# Design review of a minibinder against a MaoC-like domain-containing protein

The binder covered an exposed strand edge near the N-terminus of its target, a MaoC-like domain-containing protein from Alphaproteobacteria. Hydrophobic side chains lay along one side of that edge, and a largely charged patch along the other. All structures and binding effects described here were predicted by computation, and none was measured.

Target sequence: MIASLRPEQIETGASVSIEHRITEVDIDAFAALTGDVSPLHMDADFARSRGFRGRVAHGVLLSGFVSRLFGVHLPGRDCLLQSMTMKWAAPACAGDLLRFSATVSQISPAAGAMLAEVNVENVETGQLLAKGKVQAGFTGDVT

Starting binder sequence: QLTSDEMRAEVRGLIRELVRAIRALNPDGKLSVQADRSGLIIAHLGKVTPEIKAAQDDFSRRFWDFVDKNPGDPDVEYDDDDPDDDDALDD

Here is the predicted structure of the unmutated complex.
């Protein structure tokens, strides 16, 4: 289901979250699409030899779930992402249950613009994995 | 094993508890929830406070614990703007 929120329907503090278990299938799909086959992502023995619990998810794969927060849920169909800044604090590994969340920090109906803060967390440990900031515009007649 | 209807009923119960907790904390916000085996989506069109985050964390933990133990389909939606959604609208 794709949301359809206009700027006037959104208040500062509005939020959305997605919880998703990142899998080796997800990592494989991202690598197949982009060609990023670095052994940290593709080879569990290599990743374990470097101290990780298993294959490490691409940081930018996680940004795809961040994009979903805006393009599908808040604001949804009329969203146009204009900028995304992410800072990676810790890696996610295959099998981790992750929460991707966005909270609206500013909304301007007159400008047709929304700013949001983003977090990526490990649900099971509470660890912060990434922080971000997003600016989004709206397509269509916003005057 | 639980049927899909029984799984949906259990998940609706968890969602009802979340809705009541959030309405008590922020009656002006609008909540929507989508929950199935592949993921959990919570949208809240009001201020997220530490207490609201704690309610969401409790709901998330119980939902995934339930889904991990039961192989059926829990696919449930809830939206504050839908008057036909479950007893969560009946305070």
């Amino acid at each position: 289901m794709i949301a359809s929120l206009r700027p006037e329907q959104i208040e500062t503090g509005a939020s959305v979250s997605i919880e998703h278990r990142i899998t080796e299938v997800d990592i494989d799909a991202f690598a197949a699409l982009t060609g990023d086959v670095s052994p940290l992502h593709m080879d569990a023995d290599f990743a374990r030899s470097r101290g990780f619990r298993g294959r490490v998810a691409h940081g930018v794969l996680l940004s795809g779930f961040v994009s979903r927060l805006f393009g599908v849920h808040l604001p949804g169909r009329d969203c146009l992402l204009q900028s995304m800044t992410m800072k990676w604090a810790a890696p996610a590994c295959a099998g981790d249950l992750l929460r991707f969340s966005a909270t609206v920090s500013q909304i301007s109906p007159a400008a047709g613009a929304m700013l949001a803060e983003v977090n990526v967390e490990n649900v099971e440990t509470g660890q912060l994995l990434a922080k971000g900031k997003v600016q989004a515009g709206f397509t269509g007649d916003v005057t | 094993q639980l049927t899909s209807d029984e799984m949906r009923a259990e998940v609706r119960g968890l969602i009802r508890e979340l809705v009541r907790a959030i309405r008590a904390l922020n009656p002006d916000g609008k909540l929507s929830v989508q929950a199935d085996r592949s993921g959990l989506i919570i949208a809240h069109l009001g201020k997220v406070t530490p207490e609201i985050k704690a309610a969401q964390d409790d709901f998330s933990r119980r939902f995934w614990d339930f889904v991990d133990k039961n192989p059926g389909d829990p696919d449930v939606e809830y939206d504050d703007d839908d008057p036909d959604d479950d007893d969560a609208l009946d305070d």

The binder's second strand paired with the target's edge through backbone hydrogen bonds, and its second helix lay over the charged patch. Each variant was made from the parent, meaning the best design up to that point, and compared with it. All substitutions were in the binder, and target residues are identified as such.

Variant 1. The first substitutions were p.His44Ile and p.Gly46Leu. His44, in the pairing strand, shared backbone hydrogen bonding with target Ser15, while Gly46, in the following loop, grazed target Gly13, Ala14 and Ser15. The variant was expected to be a much weaker binder and was dropped. No reliable complex emerged, so the cause was uncertain, though leucine may have restricted a loop that had used glycine's flexibility.

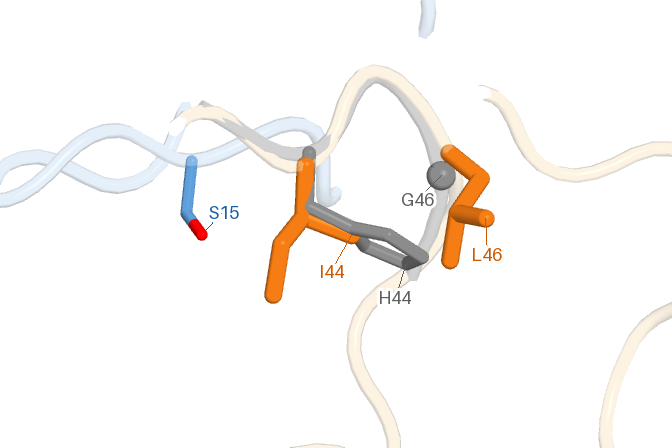
Binder substitutions p.Gly46Leu and p.His44Ile beside target Ser15, with old side chains in gray, new ones in orange and target residues in blue. Dashes in these pictures mark polar contacts in a single prediction; the text goes by what most predictions agree on, which may be fewer bonds.

Variant 2. This combined p.Ile41Gln, p.Leu45Gln, p.Gly46Gln and p.Trp64Arg. Ile41 rested on target His73 and Leu45 on target Leu5, with Gly46 at the fringe. Trp64, on the second helix, lay against target Glu19 and Leu97 and hydrogen-bonded to the glutamate. The predicted effect was strongly negative, and the binder could not be placed with confidence. Making three hydrophobic contact residues polar at once probably removed too much nonpolar packing.

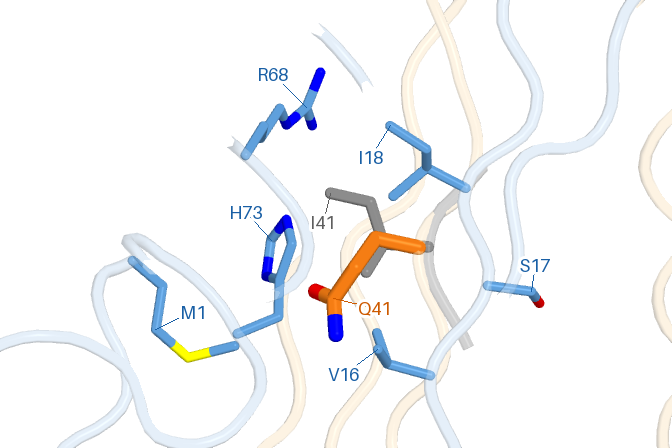
The p.Ile41Gln site among target residues including Val16, Ile18, Arg68 and His73.

Variant 3. Both p.Asp57Thr and p.Trp64Phe fell on the second helix, where Asp57 formed a salt bridge with target Arg99 and Trp64 bonded to target Glu19. The modelled interaction got weaker. Thr57 hydrogen-bonded to target Arg99, and Phe64 kept the packing but lacked tryptophan's ring NH donor. New contacts elsewhere, including a salt bridge from binder Lys53 to target Glu121, apparently did not make up for the lost polar pairings.

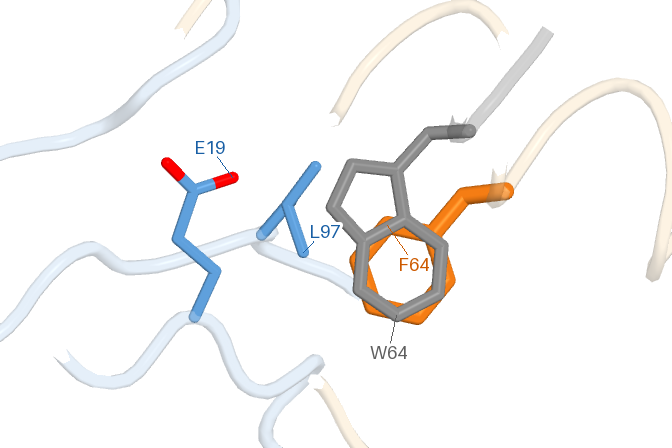
Substitution p.Trp64Phe with target Glu19 and Leu97.

Variant 4. Next came p.Ile42Trp, at a strand residue whose backbone paired with target Ser17, and p.Trp64Tyr, at the ring covering target Glu19 and Leu97. This variant was inferior by the score, and its docking was uncertain. Tryptophan may have been too bulky at 42, or tyrosine may have reproduced the indole's contacts poorly; the two could not be separated.

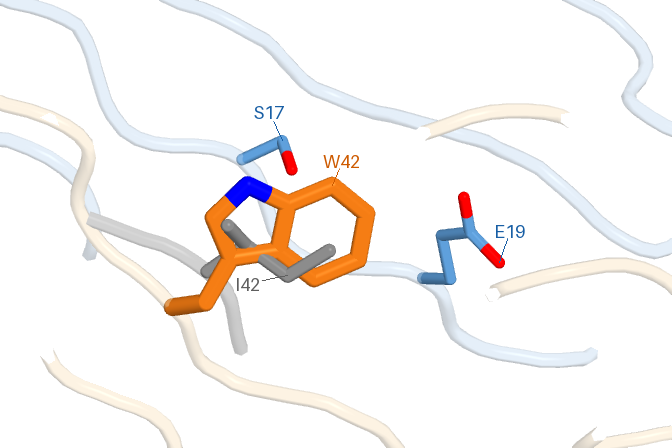
Substitution p.Ile42Trp near target Ser17 and Glu19, with the variant overlaid on the parent's pose.

Variant 5. The substitutions were p.Gln34Phe, p.Leu40Lys, p.Ile42Leu and p.Glu77Arg. Gln34 and Glu77, on the binder's other strands, only brushed target Met1. Leu40 paired with and leaned on target Glu19, and Ile42 paired with target Ser17. The set was expected to reduce affinity sharply and gave no dependable pose. Lysine might seem a natural partner for a glutamate, but losing leucine's hydrophobic bulk could have unsettled the strand.

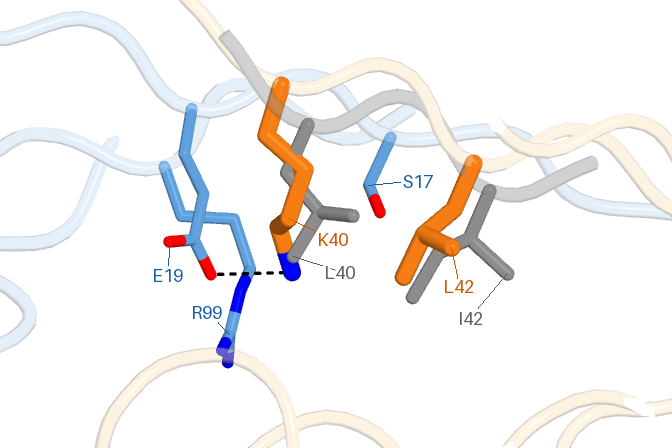
Substitutions p.Leu40Lys and p.Ile42Leu with target Ser17, Glu19 and Arg99.

Variant 6. Here p.Gln34Trp, p.Ile41Gln, p.Leu45Phe and p.Trp64Tyr were combined. The original residues touched target Met1 (faintly), His73, Leu5, and Glu19 with Leu97, respectively. The modelled interaction got far weaker, with no credible bound arrangement. Glutamine at 41 and tyrosine at 64 had each appeared in an earlier rejected variant, which made them suspects without isolating either.

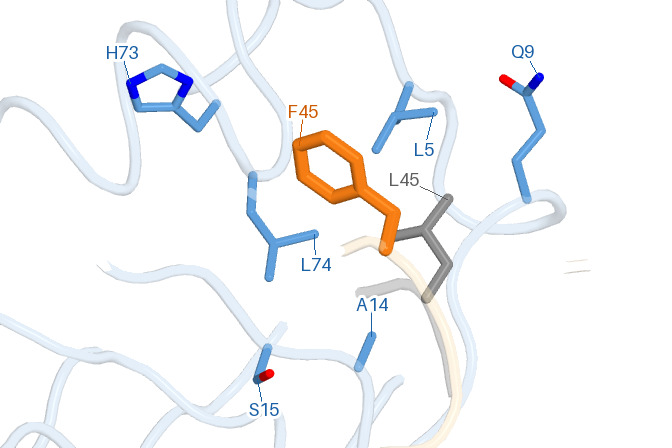
The p.Leu45Phe site with target residues including Leu5, Ala14, His73 and Leu74.

Variant 7. Substitutions p.Ser60Arg and p.Trp64Phe replaced the helix residues that hydrogen-bonded to target Glu19. A much weaker binder was predicted, and its position was unresolved. Phe64 had been compatible with docking in variant 3, so suspicion fell on Arg60, a long cation put in place of a small hydroxyl near target Arg99. Losing both bonds together may also have mattered.

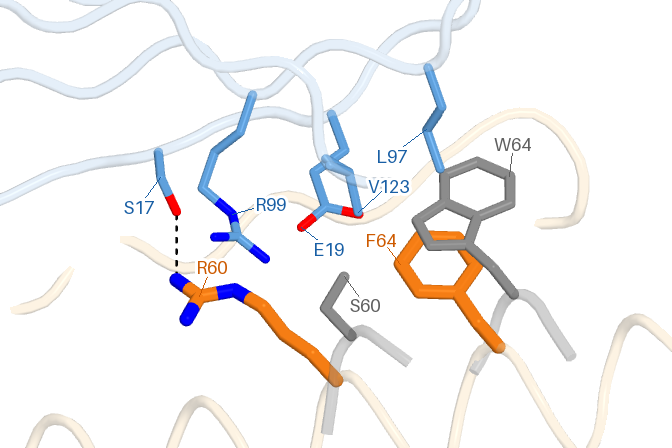
Substitutions p.Ser60Arg and p.Trp64Phe with target residues including Glu19, Leu97 and Arg99.

Variant 8. Two strand neighbours changed through p.Ile42Met and p.Ala43Leu. Ile42 paired with target Ser17, and the methyl group of Ala43 touched target Val16. The pair was expected to enhance affinity, and this variant became the parent. Met42 kept the backbone pairing, Leu43 reached target Leu74 as well as Val16, and binder Ile41 gained contact with target Ile18. Leucine probably filled hydrophobic space that alanine had left empty, although it was not tested alone.

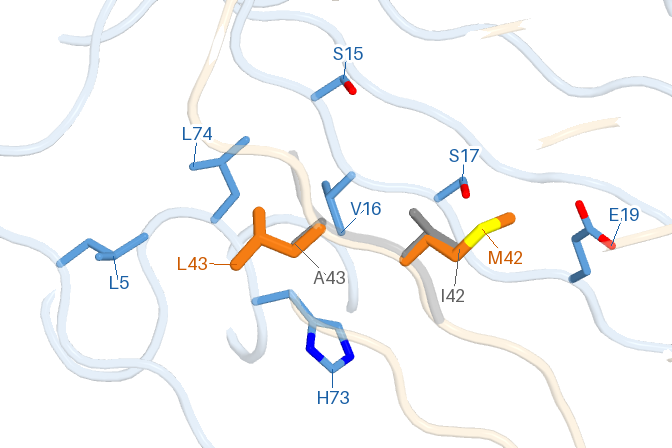
Substitutions p.Ala43Leu and p.Ile42Met with target residues including Val16, Ser17 and Leu74.

Variant 9. This carried p.Gly46Arg, p.Lys47His, p.Val48Thr and p.Glu77Ile. Gly46 and Lys47 skimmed the target loop around Glu11 and Gly13, Val48 shared backbone bonding with target Gly13, and Glu77 had no lasting contact. The variant was greatly inferior by the score. Thr48 made no stable contact, and farther along the strand binder Leu40 lost target Glu19 while Ile41 lost target Ile18. Rebuilding the loop seemed to have loosened the pairing at both ends, despite new helix contacts with target Arg99 and Glu121.

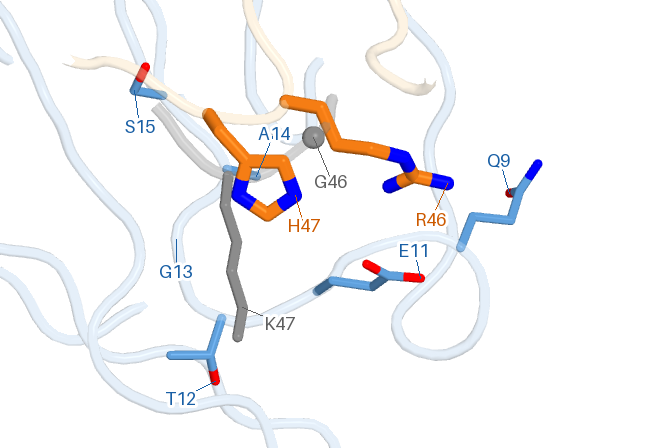
Substitutions p.Gly46Arg and p.Lys47His beside the target stretch from Glu11 to Ser15.

Variant 10. The changes were p.Leu43Met, p.Leu45Phe, p.Asp57Glu and p.Asp68Glu. Leu43 contacted target Val16 and Leu74, Leu45 contacted target Leu5, and the aspartates formed salt bridges with target Arg99 and Arg21, respectively. The predicted effect was negative. Met43 and Phe45 touched more of the target and Glu57 kept its bridge, but Glu68 no longer engaged target Arg21. That loss may have contributed, and broader hydrophobic contact did not necessarily mean a better fit.

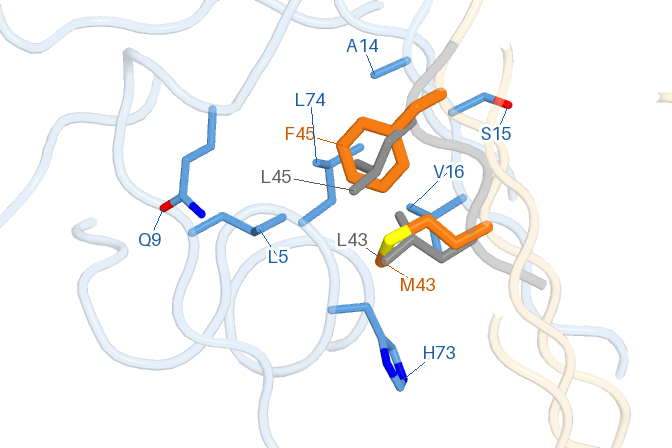
Substitutions p.Leu43Met and p.Leu45Phe with target residues including Leu5, Ala14, Val16 and Leu74.

Variant 11. Substitutions p.Met42Thr and p.Val48Ala altered residues whose backbones bonded to target Ser17 and Gly13, respectively. The modelled interaction was essentially unchanged, and the parent was retained. The backbone bonds survived, and Ala48 also nestled against target Gly13. Main-chain bonding probably explained why smaller side chains were tolerated.

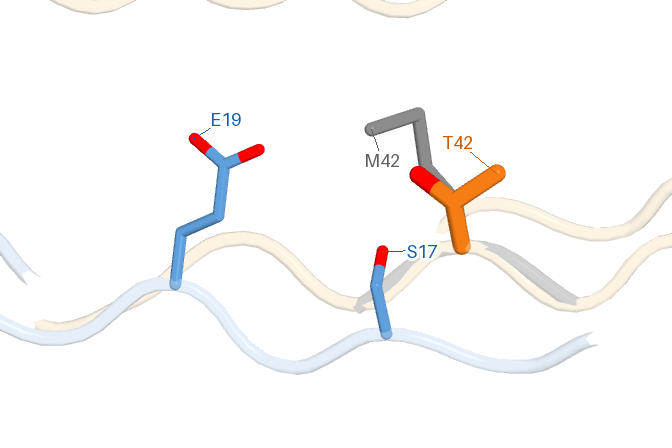
Substitution p.Met42Thr with target Ser17 and Glu19.

Variant 12. This set comprised p.Gln34Met, p.Leu43Pro, p.His44Thr and p.Asp57Pro. Gln34 lightly touched target Met1 and His73, Leu43 sat on target Val16 and Leu74, His44 paired with target Ser15, and Asp57 bridged to target Arg99. Predicted affinity fell steeply, and no trustworthy complex was obtained. Proline lacks a backbone NH and restricts the chain, so it likely disrupted the strand, the helix or both.

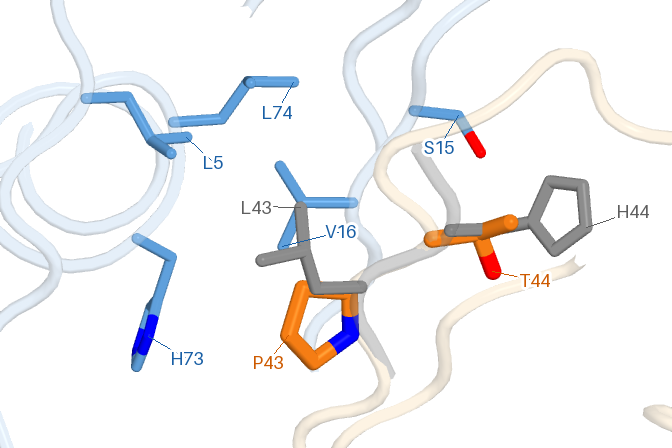
Substitutions p.Leu43Pro and p.His44Thr with target residues including Ser15, Val16 and Leu74.

Variant 13. Substitutions p.Ile41Tyr, p.Leu43Val and p.Leu45Ser changed the strand face that met target Ile18, His73, Val16, Leu74 and Leu5, while p.Lys47Ile changed a residue skirting target Glu11 to Gly13. The variant was expected to be a far weaker binder. Its placement was unreliable, but enlarging one side chain and shrinking two plausibly spoiled the fit to the hydrophobic surface.

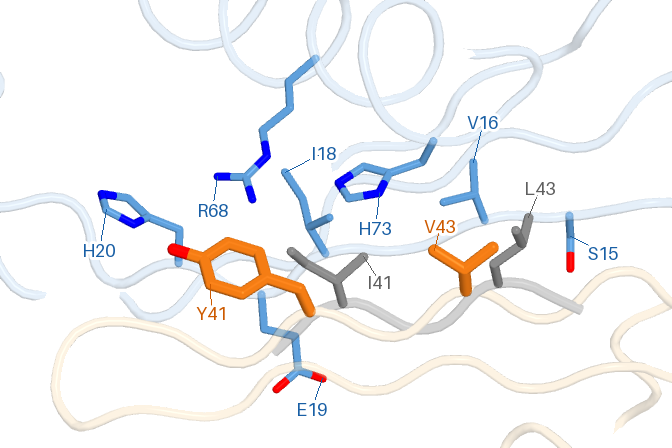
Substitutions p.Ile41Tyr and p.Leu43Val with target residues including Val16, Ile18, Arg68 and His73.

Variant 14. This brought together p.Ile41Val, p.Met42Ile, p.His44Tyr and p.Val48Thr. Ile41 lay on target Ile18 and His73, and the other three bonded through their backbones to target Ser17, Ser15 and Gly13, respectively. The modelled interaction got much stronger, making this the new parent. Those contacts all persisted, and Thr48 added hydrogen bonds to target Ser15 and the Gly13 backbone, along with packing on Ser15. Binder Gly46 now paired with target Ala14, and the Lys47 contact with target Glu11 became a hydrogen bond involving backbone.

Valine, isoleucine and tyrosine all favor strands and may have steadied this longer pairing. Threonine at 48 had not secured the loop in variant 9, so the gain belonged to the combination.

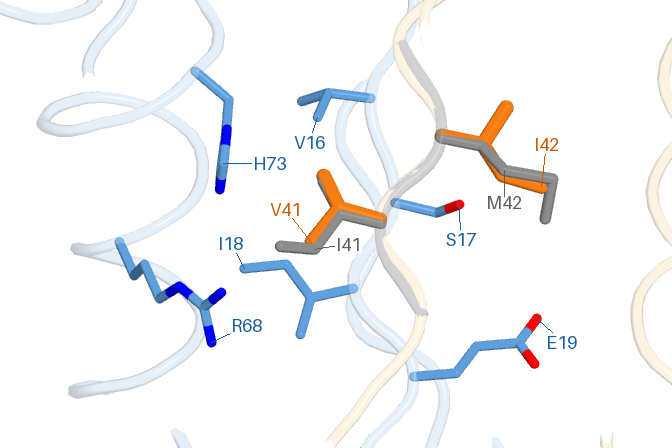
Substitutions p.Ile41Val and p.Met42Ile with target Val16 to Glu19, Arg68 and His73.

Variant 15. Substitutions p.Asp5Ala and p.Arg20Glu lay in the binder's first helix, where neither original residue had a persistent target contact. The predicted effect was neutral, and the parent stayed. The replacements made no lasting contact either, consistent with positions outside the interface.

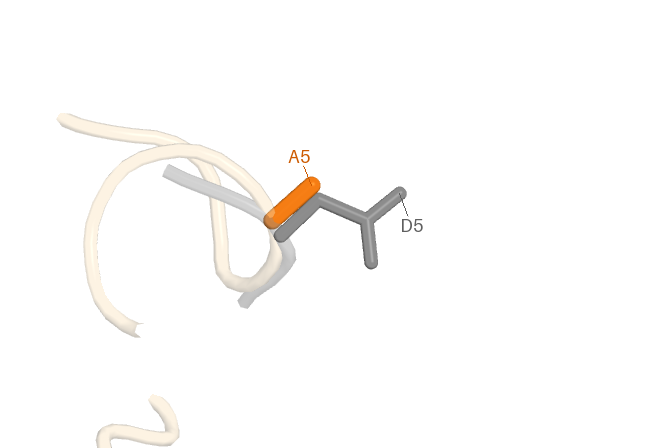
The p.Asp5Ala site, with no target residue near enough to be drawn.

Variant 16. The substitutions were p.Gln34Lys, p.Tyr44Lys, p.Leu45Phe and p.Ser60Asn. Gln34 was marginally in touch with target Met1 and His73, Tyr44 paired with target Ser15, Leu45 covered target Leu5, and Ser60 bonded to target Glu19. Together they were expected to reduce affinity greatly, and the binding mode was indeterminate. Phe45 had docked in variant 10, so poorer strand support from Lys44 or disruption at 60 may have contributed.

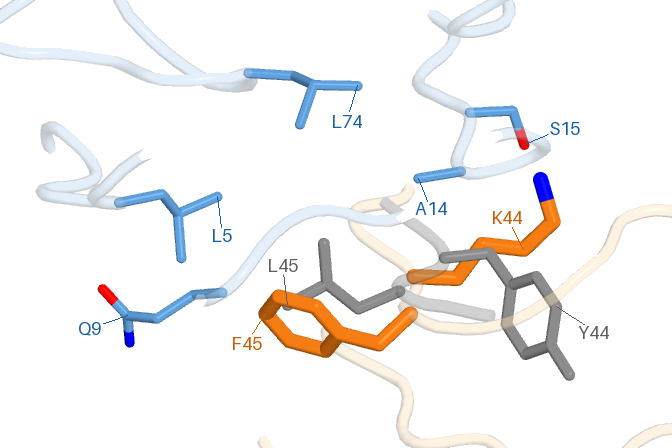
Substitutions p.Leu45Phe and p.Tyr44Lys near target Leu5, Ala14, Ser15 and Leu74, with the variant overlaid on the parent's pose.

Variant 17. This combined p.Ser38Val, p.Val41Tyr, p.Leu43Ile and p.Leu45Met. Ser38 had a backbone-mediated bond with target His20, and the others formed the hydrophobic face spanning target Ile18, His73, Val16, Leu74 and Leu5. By the score it was far inferior. Val38 kept its bond, Tyr41 exchanged target His73 for a hydrogen bond and packing with Arg68, and Ile43 exchanged target Leu74 for His73. Met45 spread onto target Ile10, Ala14 and Leu74, while binder Lys47 lost its bond to target Glu11. The reshaped face may have seated the strand less well despite its added contacts.

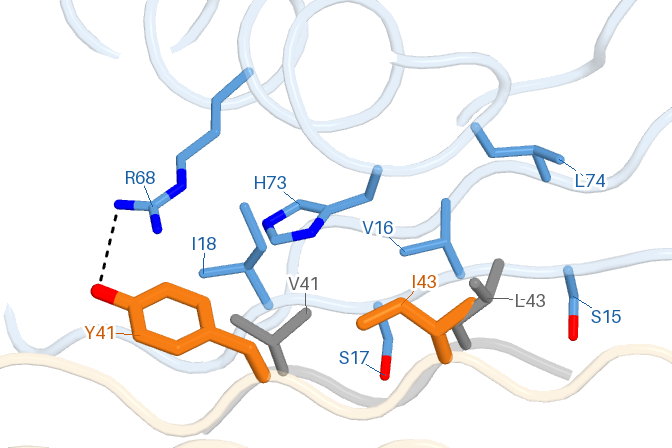
Substitutions p.Val41Tyr and p.Leu43Ile with target residues including Val16, Ile18, Arg68, His73 and Leu74.

Variant 18. Here p.Leu40Ile replaced the residue that paired with and rested on target Glu19, and p.Pro71Asp replaced a loop residue with no stable contact. Expected affinity was about the same, so neither was carried forward. Ile40 reproduced leucine's contacts, as suited a similarly sized hydrophobic residue, and Asp71 stayed uninvolved.

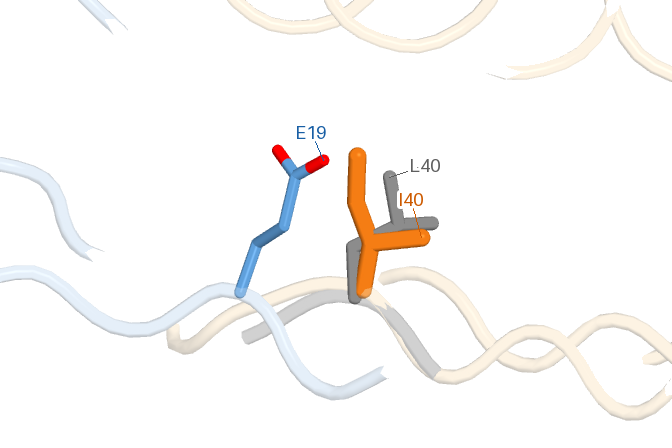
Substitution p.Leu40Ile against target Glu19.

Variant 19. The substitutions were p.Ile42Met, p.Gly46Arg, p.Thr48Ser and p.Asp57Tyr. Ile42 paired with target Ser17 and Gly46 with target Ala14, Thr48 held target Gly13 and Ser15, and Asp57 bridged to target Arg99. The variant was level with the parent by the score and was not adopted. Met42 kept its pairing, Ser48 kept only the backbone bonding to target Gly13, and binder Lys47 lost its bond to target Glu11. Arg46 traded its pairing for a salt bridge with that glutamate, Tyr57 lay against target Arg99, and binder Lys53 was no longer close to that like charge. Gains and losses may have cancelled, suggesting that neither Gly46, Thr48 nor Asp57 was indispensable.

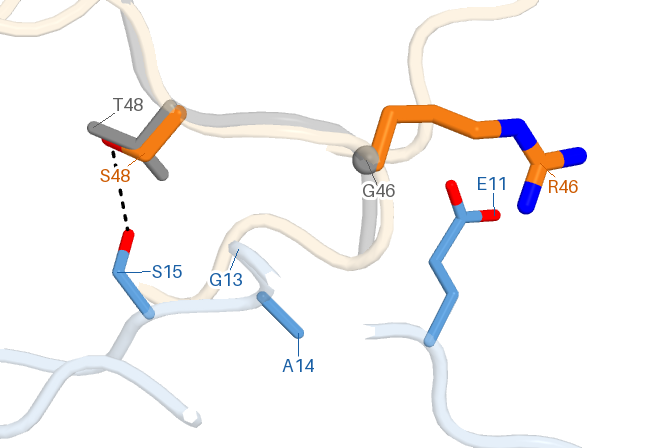
Substitutions p.Thr48Ser and p.Gly46Arg with target Glu11, Gly13, Ala14 and Ser15.

Variant 14 was the best design overall, with a confidently modelled interface, and was expected to be a much stronger binder than the starting design. It carried p.Ala43Leu from variant 8 together with p.Ile41Val, p.His44Tyr and p.Val48Thr, position 42 having returned to isoleucine.

Final binder sequence: QLTSDEMRAEVRGLIRELVRAIRALNPDGKLSVQADRSGLVILYLGKTTPEIKAAQDDFSRRFWDFVDKNPGDPDVEYDDDDPDDDDALDD

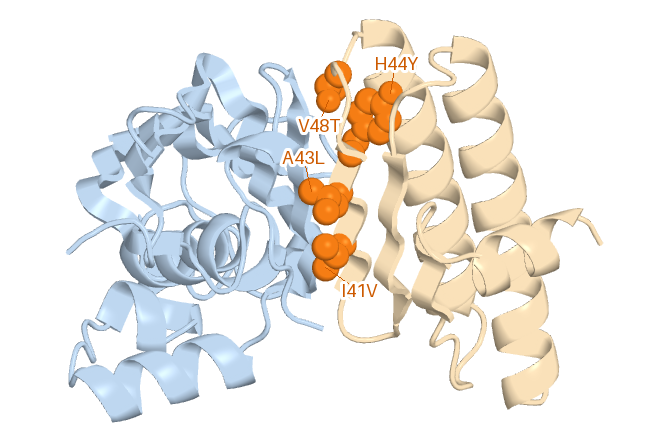
The whole final complex, with the target in pale blue, the binder in pale orange and side chains that differ from the start as orange spheres.

For this target, the predictions favored continuous backbone pairing from binder positions 40, 42, 44, 46 and 48 to target Glu19, Ser17, Ser15, Ala14 and Gly13. Leucine or isoleucine suited 40, isoleucine, methionine or threonine was accommodated at 42, and the best design had tyrosine at 44 and threonine at 48. The strand's other face did best with modest aliphatic side chains: valine at 41 on target Ile18 and His73, leucine at 43 on target Val16 and Leu74, and leucine at 45 on target Leu5.

On the helix, the predictions favored keeping Ser60 and Trp64 as hydrogen-bond partners for target Glu19, Asp68 opposite target Arg21, and aspartate, or possibly tyrosine, at 57 opposite target Arg99. They disfavored variants with proline in the pairing strand or contact helix, polar or aromatic replacements at 41 and 45, or any tested replacement for Ser60 or Trp64. Because every variant carried several substitutions, these preferences remained inferences from combinations.